# Tuning a minibinder against a Streptomyces anti-sigma factor antagonist

The target is an anti-sigma factor antagonist, or possibly one domain of it, from an unclassified Streptomyces: MSRSTVDGVDVVSPRGEIDHDTGRLFRAALEATDGWGGGRMVVDLSEVTFMDSTGVNVLVTAHHAALAGGGRLRLAVPRGPVLRVLELVGLDGVIAICPTVEEALAD

The starting design is an 81-residue minibinder: NHGDEKKKEFLEALDELAENSTDMFETIIKKRYNEKDAEKALKEFEKAIDKYAKEAIKEFEKNGDKKKILRKFDIKMLEAA

Backbone model:
Amino acid sequence: MSRSTVDGVDVVSPRGEIDHDTGRLFRAALEATDGWGGGRMVVDLSEVTFMDSTGVNVLVTAHHAALAGGGRLRLAVPRGPVLRVLELVGLDGVIAICPTVEEALAD
Amino acid sequence: NHGDEKKKEFLEALDELAENSTDMFETIIKKRYNEKDAEKALKEFEKAIDKYAKEAIKEFEKNGDKKKILRKFDIKMLEAA
């Protein structure tokens, strides 16, 4: 799990599997980036190899928190199994999914 | 005793996954339906949770792999939604 700020946008980069064992770490990482980056966040999924309903729930919660604060959350580079989960639940119609981190950072 | 502790940990994880899936349904999936269809879809989703949870417990009692079983259960719930 890594975190940085790029041009006033918080970037959270989880790695490996997001499931019931790792969900608290993922949730805490998204909550820790509150506000100083203008409420704009990118979750870089390029190194995530698996995600289940725990990960979906964390993303939904973070999305609603960002909207409530006047910011936004975008997803970048979901790979095969992760992209499939996002599409199954329809989160691709709720949260912007970008093919690159650079696009996710853009205004 | 030690077997009971492993089963308790499995059941707690299973319950947590079921709760996460229900929360996901309430916050994302239910909003994609009109009110009447959402109620029906939730009922069917709850039936699927019950079915797949029972299957997961049986699989665990046969010395199944906890991680594989929990992952299979969650994917089945996501597909049911």
């Amino acid at each position: 799990m890594s975190r940085s700020t790029v041009d006033g946008v918080d970037v959270v980069s989880p790695r490996g599997e997001i499931d019931h064992d790792t969900g608290r770490l993922f949730r805490a990482a998204l909550e820790a980036t509150d506000g100083w980056g203008g409420g704009r966040m990118v979750v870089d999924l390029s190194e995530v190899t698996f995600m289940d309903s725990t990960g979906v729930n964390v993303l939904v919660t973070a999305h609603h928190a960002a909207l409530a604060g006047g910011g936004r959350l975008r997803l970048a580079v979901p790979r095969g199994p992760v992209l499939r989960v996002l599409e199954l639940v329809g989160l691709d119609g709720v949260i912007a999914i970008c093919p690159t981190v650079e696009e996710a950072l853009a205004d | 005793n030690h077997g009971d502790e492993k089963k308790k940990e499995f059941l707690e994880a299973l319950d947590e996954l079921a709760e996460n899936s229900t929360d996901m349904f309430e916050t994302i999936i239910k909003k994609r339906y009109n009110e009447k269809d959402a109620e029906k879809a939730l009922k069917e989703f709850e039936k699927a949770i019950d079915k797949y949870a029972k299957e997961a417990i049986k699989e665990f009692e046969k010395n199944g792999d906890k991680k594989k079983i929990l992952r299979k259960f969650d994917i089945k719930m996501l597909e049911a939604a």

The site combines a hydrophobic patch (V56, V60, V85, V89) with a polar stretch that includes E17, D19, H20, D52 and S53. The binder meets it with helices 1 and 3. All structures and binding changes here are computed, and none has been checked by experiment. Each variant is built on the best design so far, called the template.

## 1. Positions 20 and 21

The mutations are N to S at position 20 and S to A at position 21, and the prediction is improved binding. In helix 1, N20 gives up a hydrogen bond to target T54, and S21 one to target S53, while binder E16 gains one to target H20. Smaller side chains may fit better here, though neither mutation is tested alone. Both enter the template.

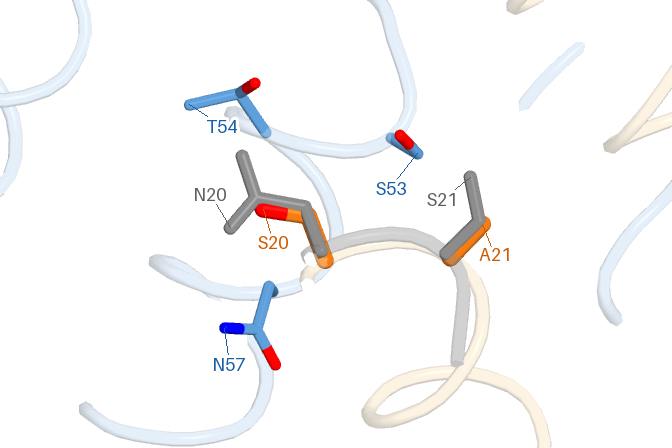
N to S at position 20 and S to A at position 21, with old side chains gray, new ones orange, and target S53, T54 and N57 blue. These views use one predicted model apiece and draw its polar contacts as dashes; some don't hold up in repeat predictions, and the text doesn't count them.

## 2. Position 23

Once D to N at position 23 is introduced, the predicted interaction strengthens. Either residue only grazes target N57, but further along helix 1, T27 gains contact with target H64 and K31 hydrogen-bonds to the backbone of target G93. Removing the negative charge may help the helix settle. N23 is kept.

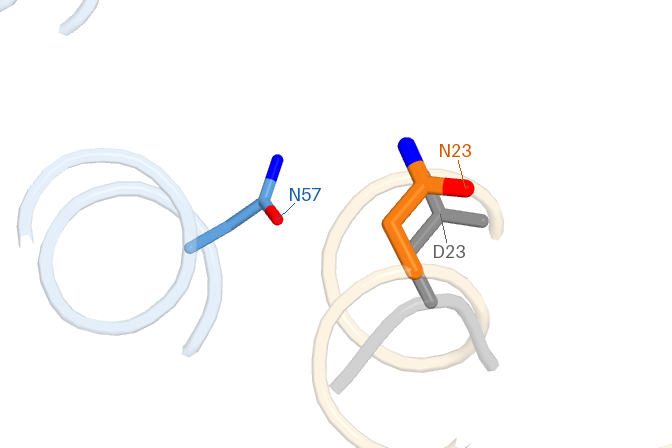
D to N at position 23, beside target N57.

## 3. Positions 20 and 31

Carrying S to P at position 20 and K to P at position 31, the binder is predicted to bind more weakly than the template. P20 reaches target T54 and N57 as well as S53, but P31 loses the bond to target G93. Proline lacks the backbone NH a helix relies on, so helix 1 probably suffers. The template stands.

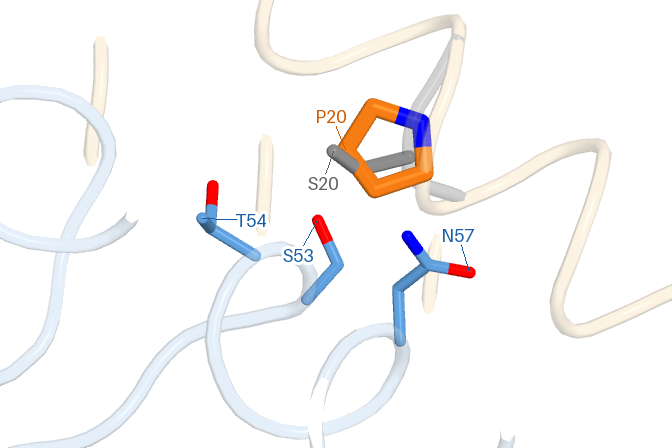
S to P at position 20, with target S53, T54 and N57.

## 4. Positions 17 and 28

Introduced together, L to N at position 17 and I to V at position 28 have essentially no effect on predicted binding. Position 17 stays in light contact, V28 settles against target V60, and binder S20 gains hydrogen bonds. However, binder T27 loses its packing against target V60 and H64, so gains and losses may cancel. The template is unchanged.

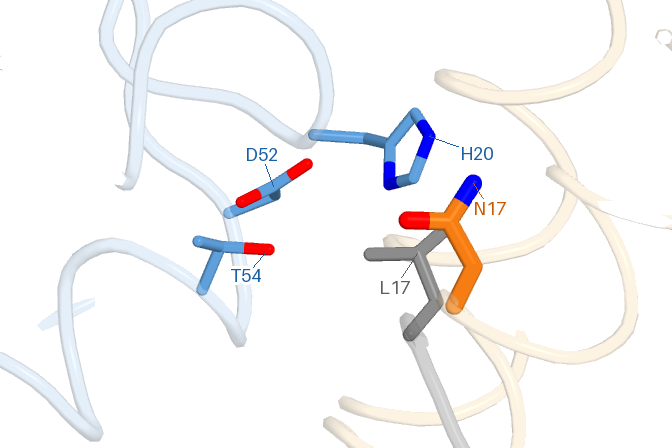
L to N at position 17, near target H20, D52 and T54.

## 5. Positions 27 and 67

With T to A at position 27 and K to R at position 67, the modelled grip is looser than before. R67 preserves helix 3's salt bridge to target E17, whereas A27 hardly reaches target V60 and H64, where threonine rested. Binder K31 also loses its hydrogen bond. The alanine seems the likelier cause, and neither mutation is kept.

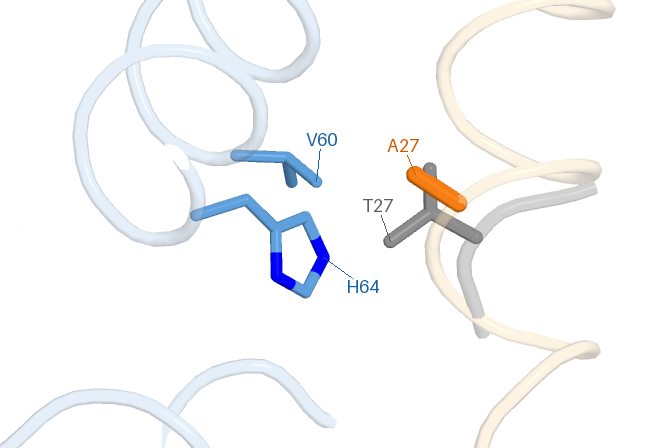
T to A at position 27, facing target V60 and H64.

## 6. Positions 66 and 78

For K to N at position 66 and L to V at position 78, the prediction is greatly weakened binding, and no reliable bound arrangement emerges. In the template's helix 3, K66 only brushes target H20, while L78 lies against target V85 and V89. Valine is shorter and less suited to helices, which may explain the loss. Both mutations are dropped.

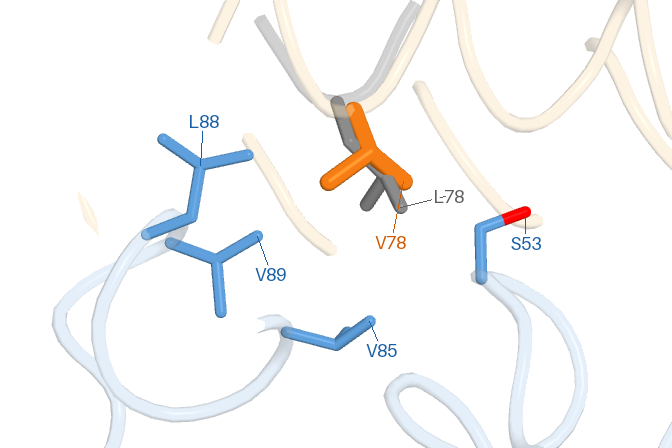
L to V at position 78, with target S53, V85, L88 and V89.

## 7. Positions 16, 24 and 28

Once E to Q at position 16, M to I at position 24 and I to V at position 28 are introduced, the predicted interaction strengthens greatly. I24 keeps methionine's contacts with target V56 and V89 and adds S53 and N57. V28 nestles against target V60 and L91, binder N23 now hydrogen-bonds to target N57, and position 16 remains peripheral.

Isoleucine's branched shape plausibly fills this spot better, especially as V28 brought no net gain in variant 4, but its effect is not isolated. All three join the template.

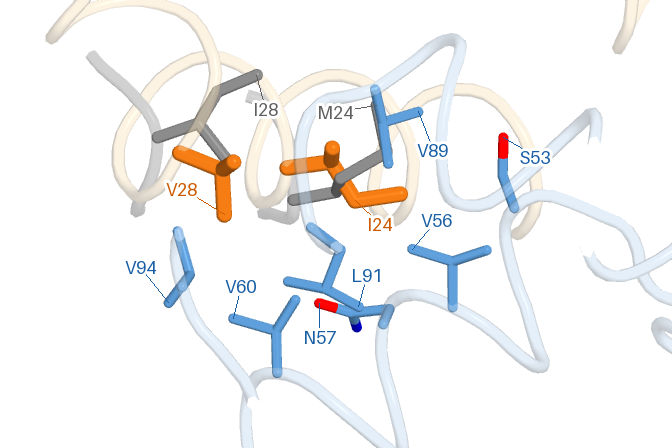
M to I at position 24 and I to V at position 28, with target residues including V56, N57, V60, V89 and L91.

## 8. Positions 23, 24 and 70

Carrying N to D at position 23, I to T at position 24 and L to V at position 70, the binder forms a weaker predicted interaction than the template. D23 and T24 both hydrogen-bond to target N57, but the packing at both positions disappears, while position 70 stays marginal. Polar bonds seem a poor substitute for covering target V56 and V89. The template stays.

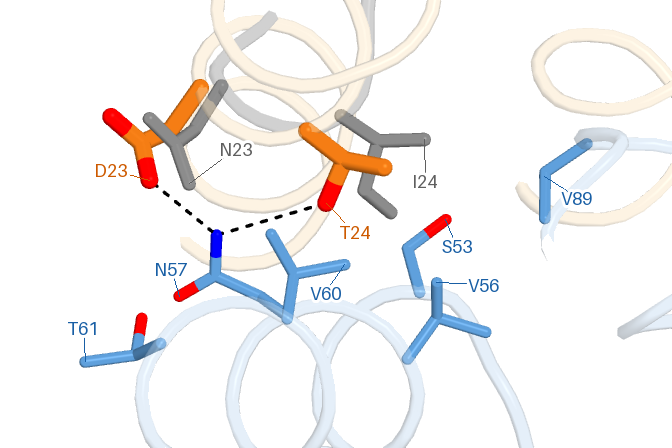
I to T at position 24 and N to D at position 23, around target V56, N57 and V89.

## 9. Position 20

On its own, S to T at position 20 severely impairs predicted binding. Threonine touches target S53 and N57 just as serine does, but binder N23 loses packing with target N57, and binder T27 with target H64. The extra methyl group may nudge helix 1 out of place, although these shifts hardly explain so large a drop. Serine is retained.

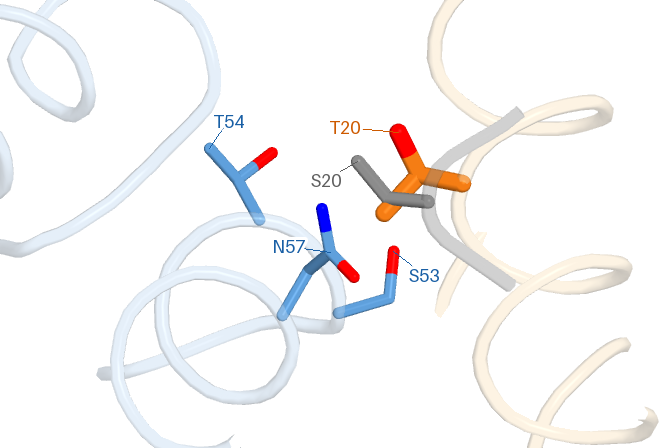
S to T at position 20, beside target S53, T54 and N57.

## 10. Positions 13, 24 and 71

With A to Y at position 13, I to Y at position 24 and R to P at position 71, the modelled grip is far looser, and the binder cannot be placed with confidence. In the template, A13 rests on target H20, I24 covers the hydrophobic patch, and R71 forms salt bridges with target E17 and D19. Tyrosines may crowd the interface, while proline removes the charge and could kink helix 3. None is kept.

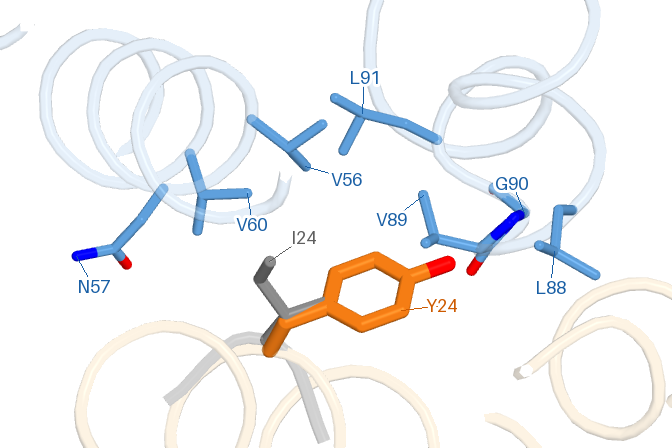
I to Y at position 24, overlaid on the earlier design's pose, near target V56, N57, V60 and V89.

## 11. Position 32

The mutation is R to M at position 32, and the prediction is weakened binding. From helix 1, arginine hydrogen-bonds to the backbone of target L88 and V89. Methionine's side chain cannot donate such bonds and finds no lasting contact, which probably accounts for the decline. R32 stays.

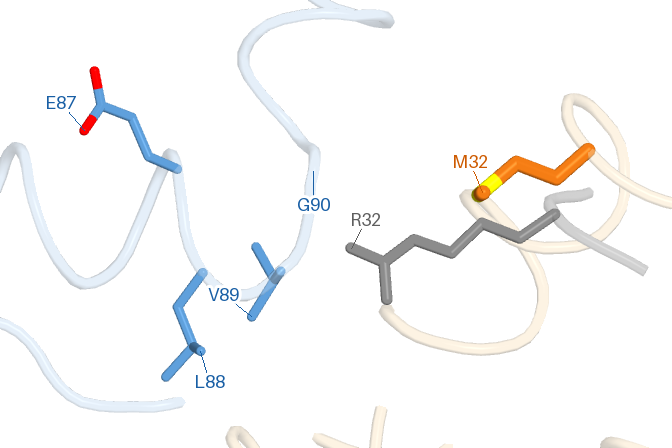
R to M at position 32, with target E87, L88, V89 and G90.

## 12. Positions 75, 79 and 81

Once I to L at position 75, E to K at position 79 and A to I at position 81 are introduced, the predicted interaction strengthens. L75 and K79 only skim target L88, but the terminal I81 reaches target V89, where alanine had no stable contact. Binder T27 now hydrogen-bonds to target H64 and takes over from V28 against target V60, while binder K31 meets target V94. Extra hydrophobic coverage may contribute, and all three mutations carry forward.

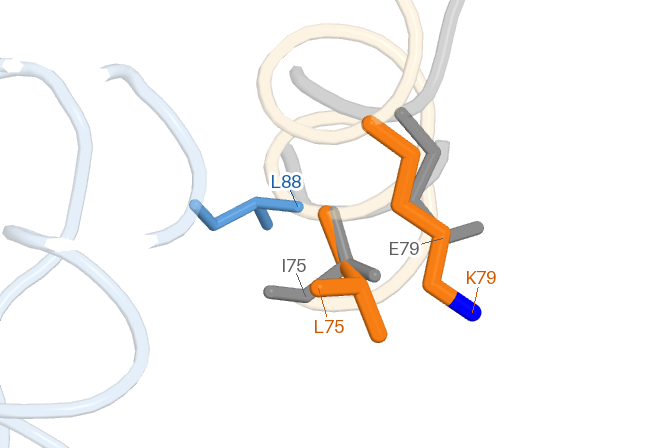
E to K at position 79 and I to L at position 75, beside target L88.

## 13. Positions 16, 20 and 78

Carrying Q to L at position 16, S to H at position 20 and L to D at position 78, the binder has a far weaker predicted interaction and no dependable placement. The template's Q16 is peripheral, so suspicion falls on the others. Histidine is bulky where even threonine fares badly, and aspartate would bring charge to target V85 and V89. The template is retained.

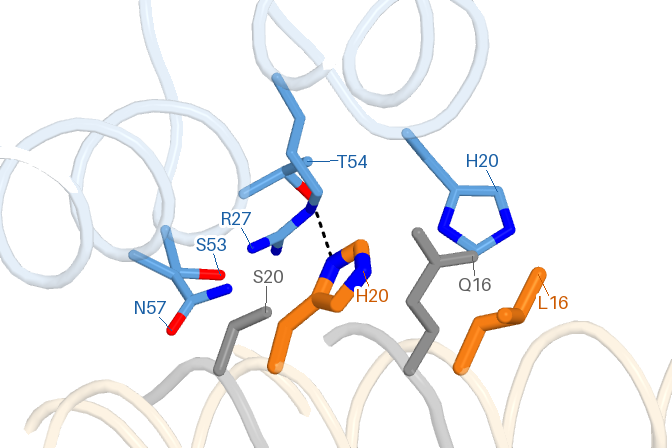
S to H at position 20 and Q to L at position 16, near target H20, S53, T54 and N57.

## 14. Positions 21, 28 and 74

Together, A to R at position 21, V to S at position 28 and D to Y at position 74 sharply impair predicted binding, leaving the bound arrangement uncertain. The template's D74 hydrogen-bonds to the side chain and backbone of target S53, with binder A21 close by. Large replacements probably disrupt that fit, and S28 removes a nonpolar side chain near target L91. All are discarded.

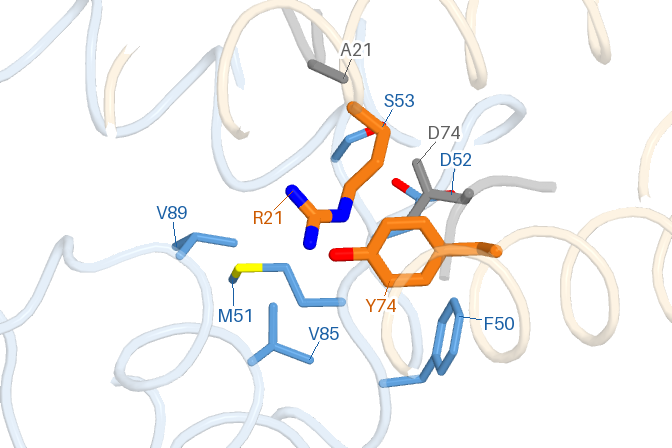
D to Y at position 74 and A to R at position 21, with target F50, D52 and S53.

## 15. Positions 13, 23 and 32

With A to S at position 13, N to I at position 23 and R to E at position 32, the modelled grip is much looser. S13 gains a hydrogen bond to target H20, but I23 loses the one to target N57, and E32 gives up arginine's now faint contact with target V89. Binder T27 also loses its bond to target H64, and binder K31 its packing with target V94, suggesting a poorly seated helix 1. Nothing carries forward.

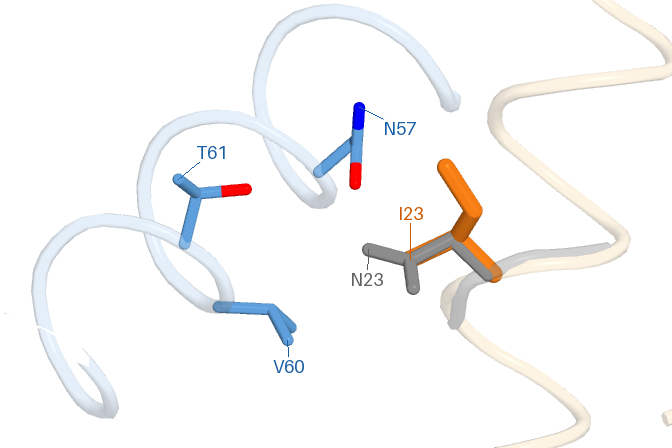
N to I at position 23, facing target N57, V60 and T61.

## 16. Positions 21, 67 and 71

For A to Y at position 21, K to H at position 67 and R to Y at position 71, the prediction is greatly weakened binding, with no trustworthy model of the complex. The template's K67 pairs with target E17, and its R71 with target E17 and D19. Largely neutral replacements would forfeit those salt bridges, and Y21 may crowd target S53. The template holds.

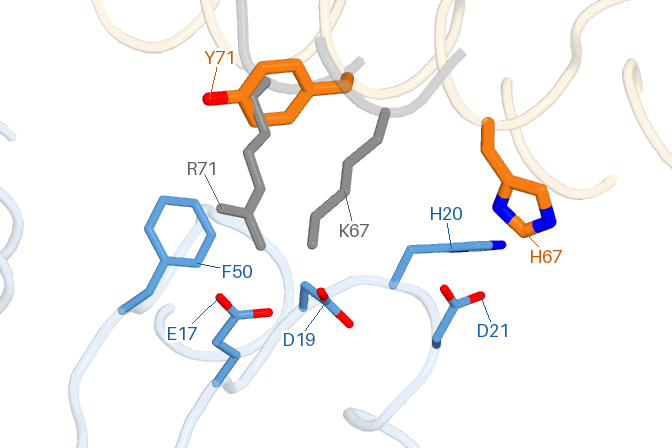
R to Y at position 71 and K to H at position 67, near target E17, D19 and F50.

## 17. Positions 32, 75 and 78

Once R to S at position 32, L to F at position 75 and L to F at position 78 are introduced, the predicted interaction weakens. F78 keeps target V85 and V89 and adds D52, S53 and V56, while F75 remains marginal and S32 finds no steady partner. The contacts alone do not explain the decline, though ring bulk or the missing arginine might. These mutations are left out.

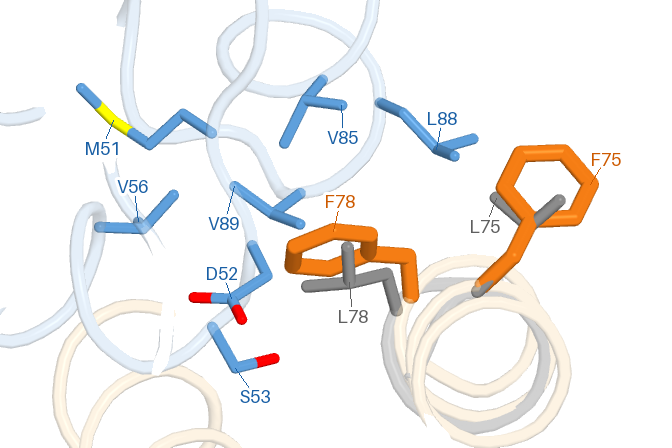
L to F at positions 78 and 75, with target D52, S53, V56, V85, L88 and V89.

## What this target wants

The best design is variant 12, which also inherits the mutations of variants 1, 2 and 7 and is predicted to bind far better than the start: NHGDEKKKEFLEALDQLAESATNIFETVIKKRYNEKDAEKALKEFEKAIDKYAKEAIKEFEKNGDKKKILRKFDLKMLKAI

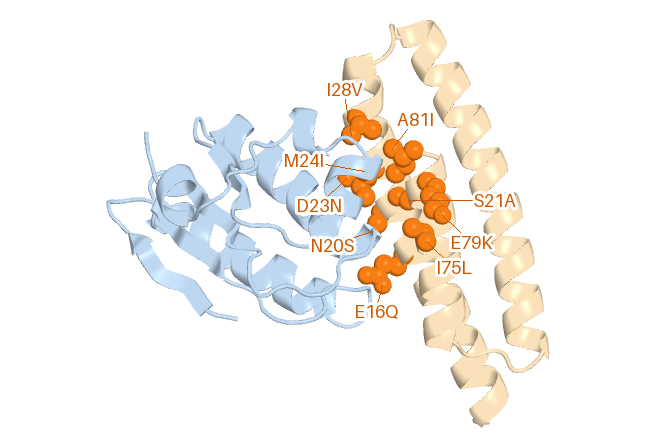
The final complex, with the target pale blue, the binder pale orange and side chains that differ from the start as orange spheres.

The predictions favor medium-sized aliphatic side chains over the target's hydrophobic patch. Binder I24, L78 and I81 converge on target V89, with I24 also covering target V56 and L78 covering target V85. Near target S53, they favor small residues at binder positions 20 and 21.

Around that core, the preferred binder has a neutral N23 bonding to target N57, T27 against target V60 and H64, and D74 bonding to target S53. Its positive K67 and R71 face the target's acidic E17 and D19. Arginine is also favored at binder position 32, although its contact is faint in the final model.

Single mutations support S20, N23 and R32 most directly, and the other preferences are inferred from combined changes. The predictions argue against prolines in the contacting helices, extra bulk at positions 20 and 21, polar or aromatic replacements at 24 and 78, shortening T27 or L78, and giving up the salt bridges at 67 and 71.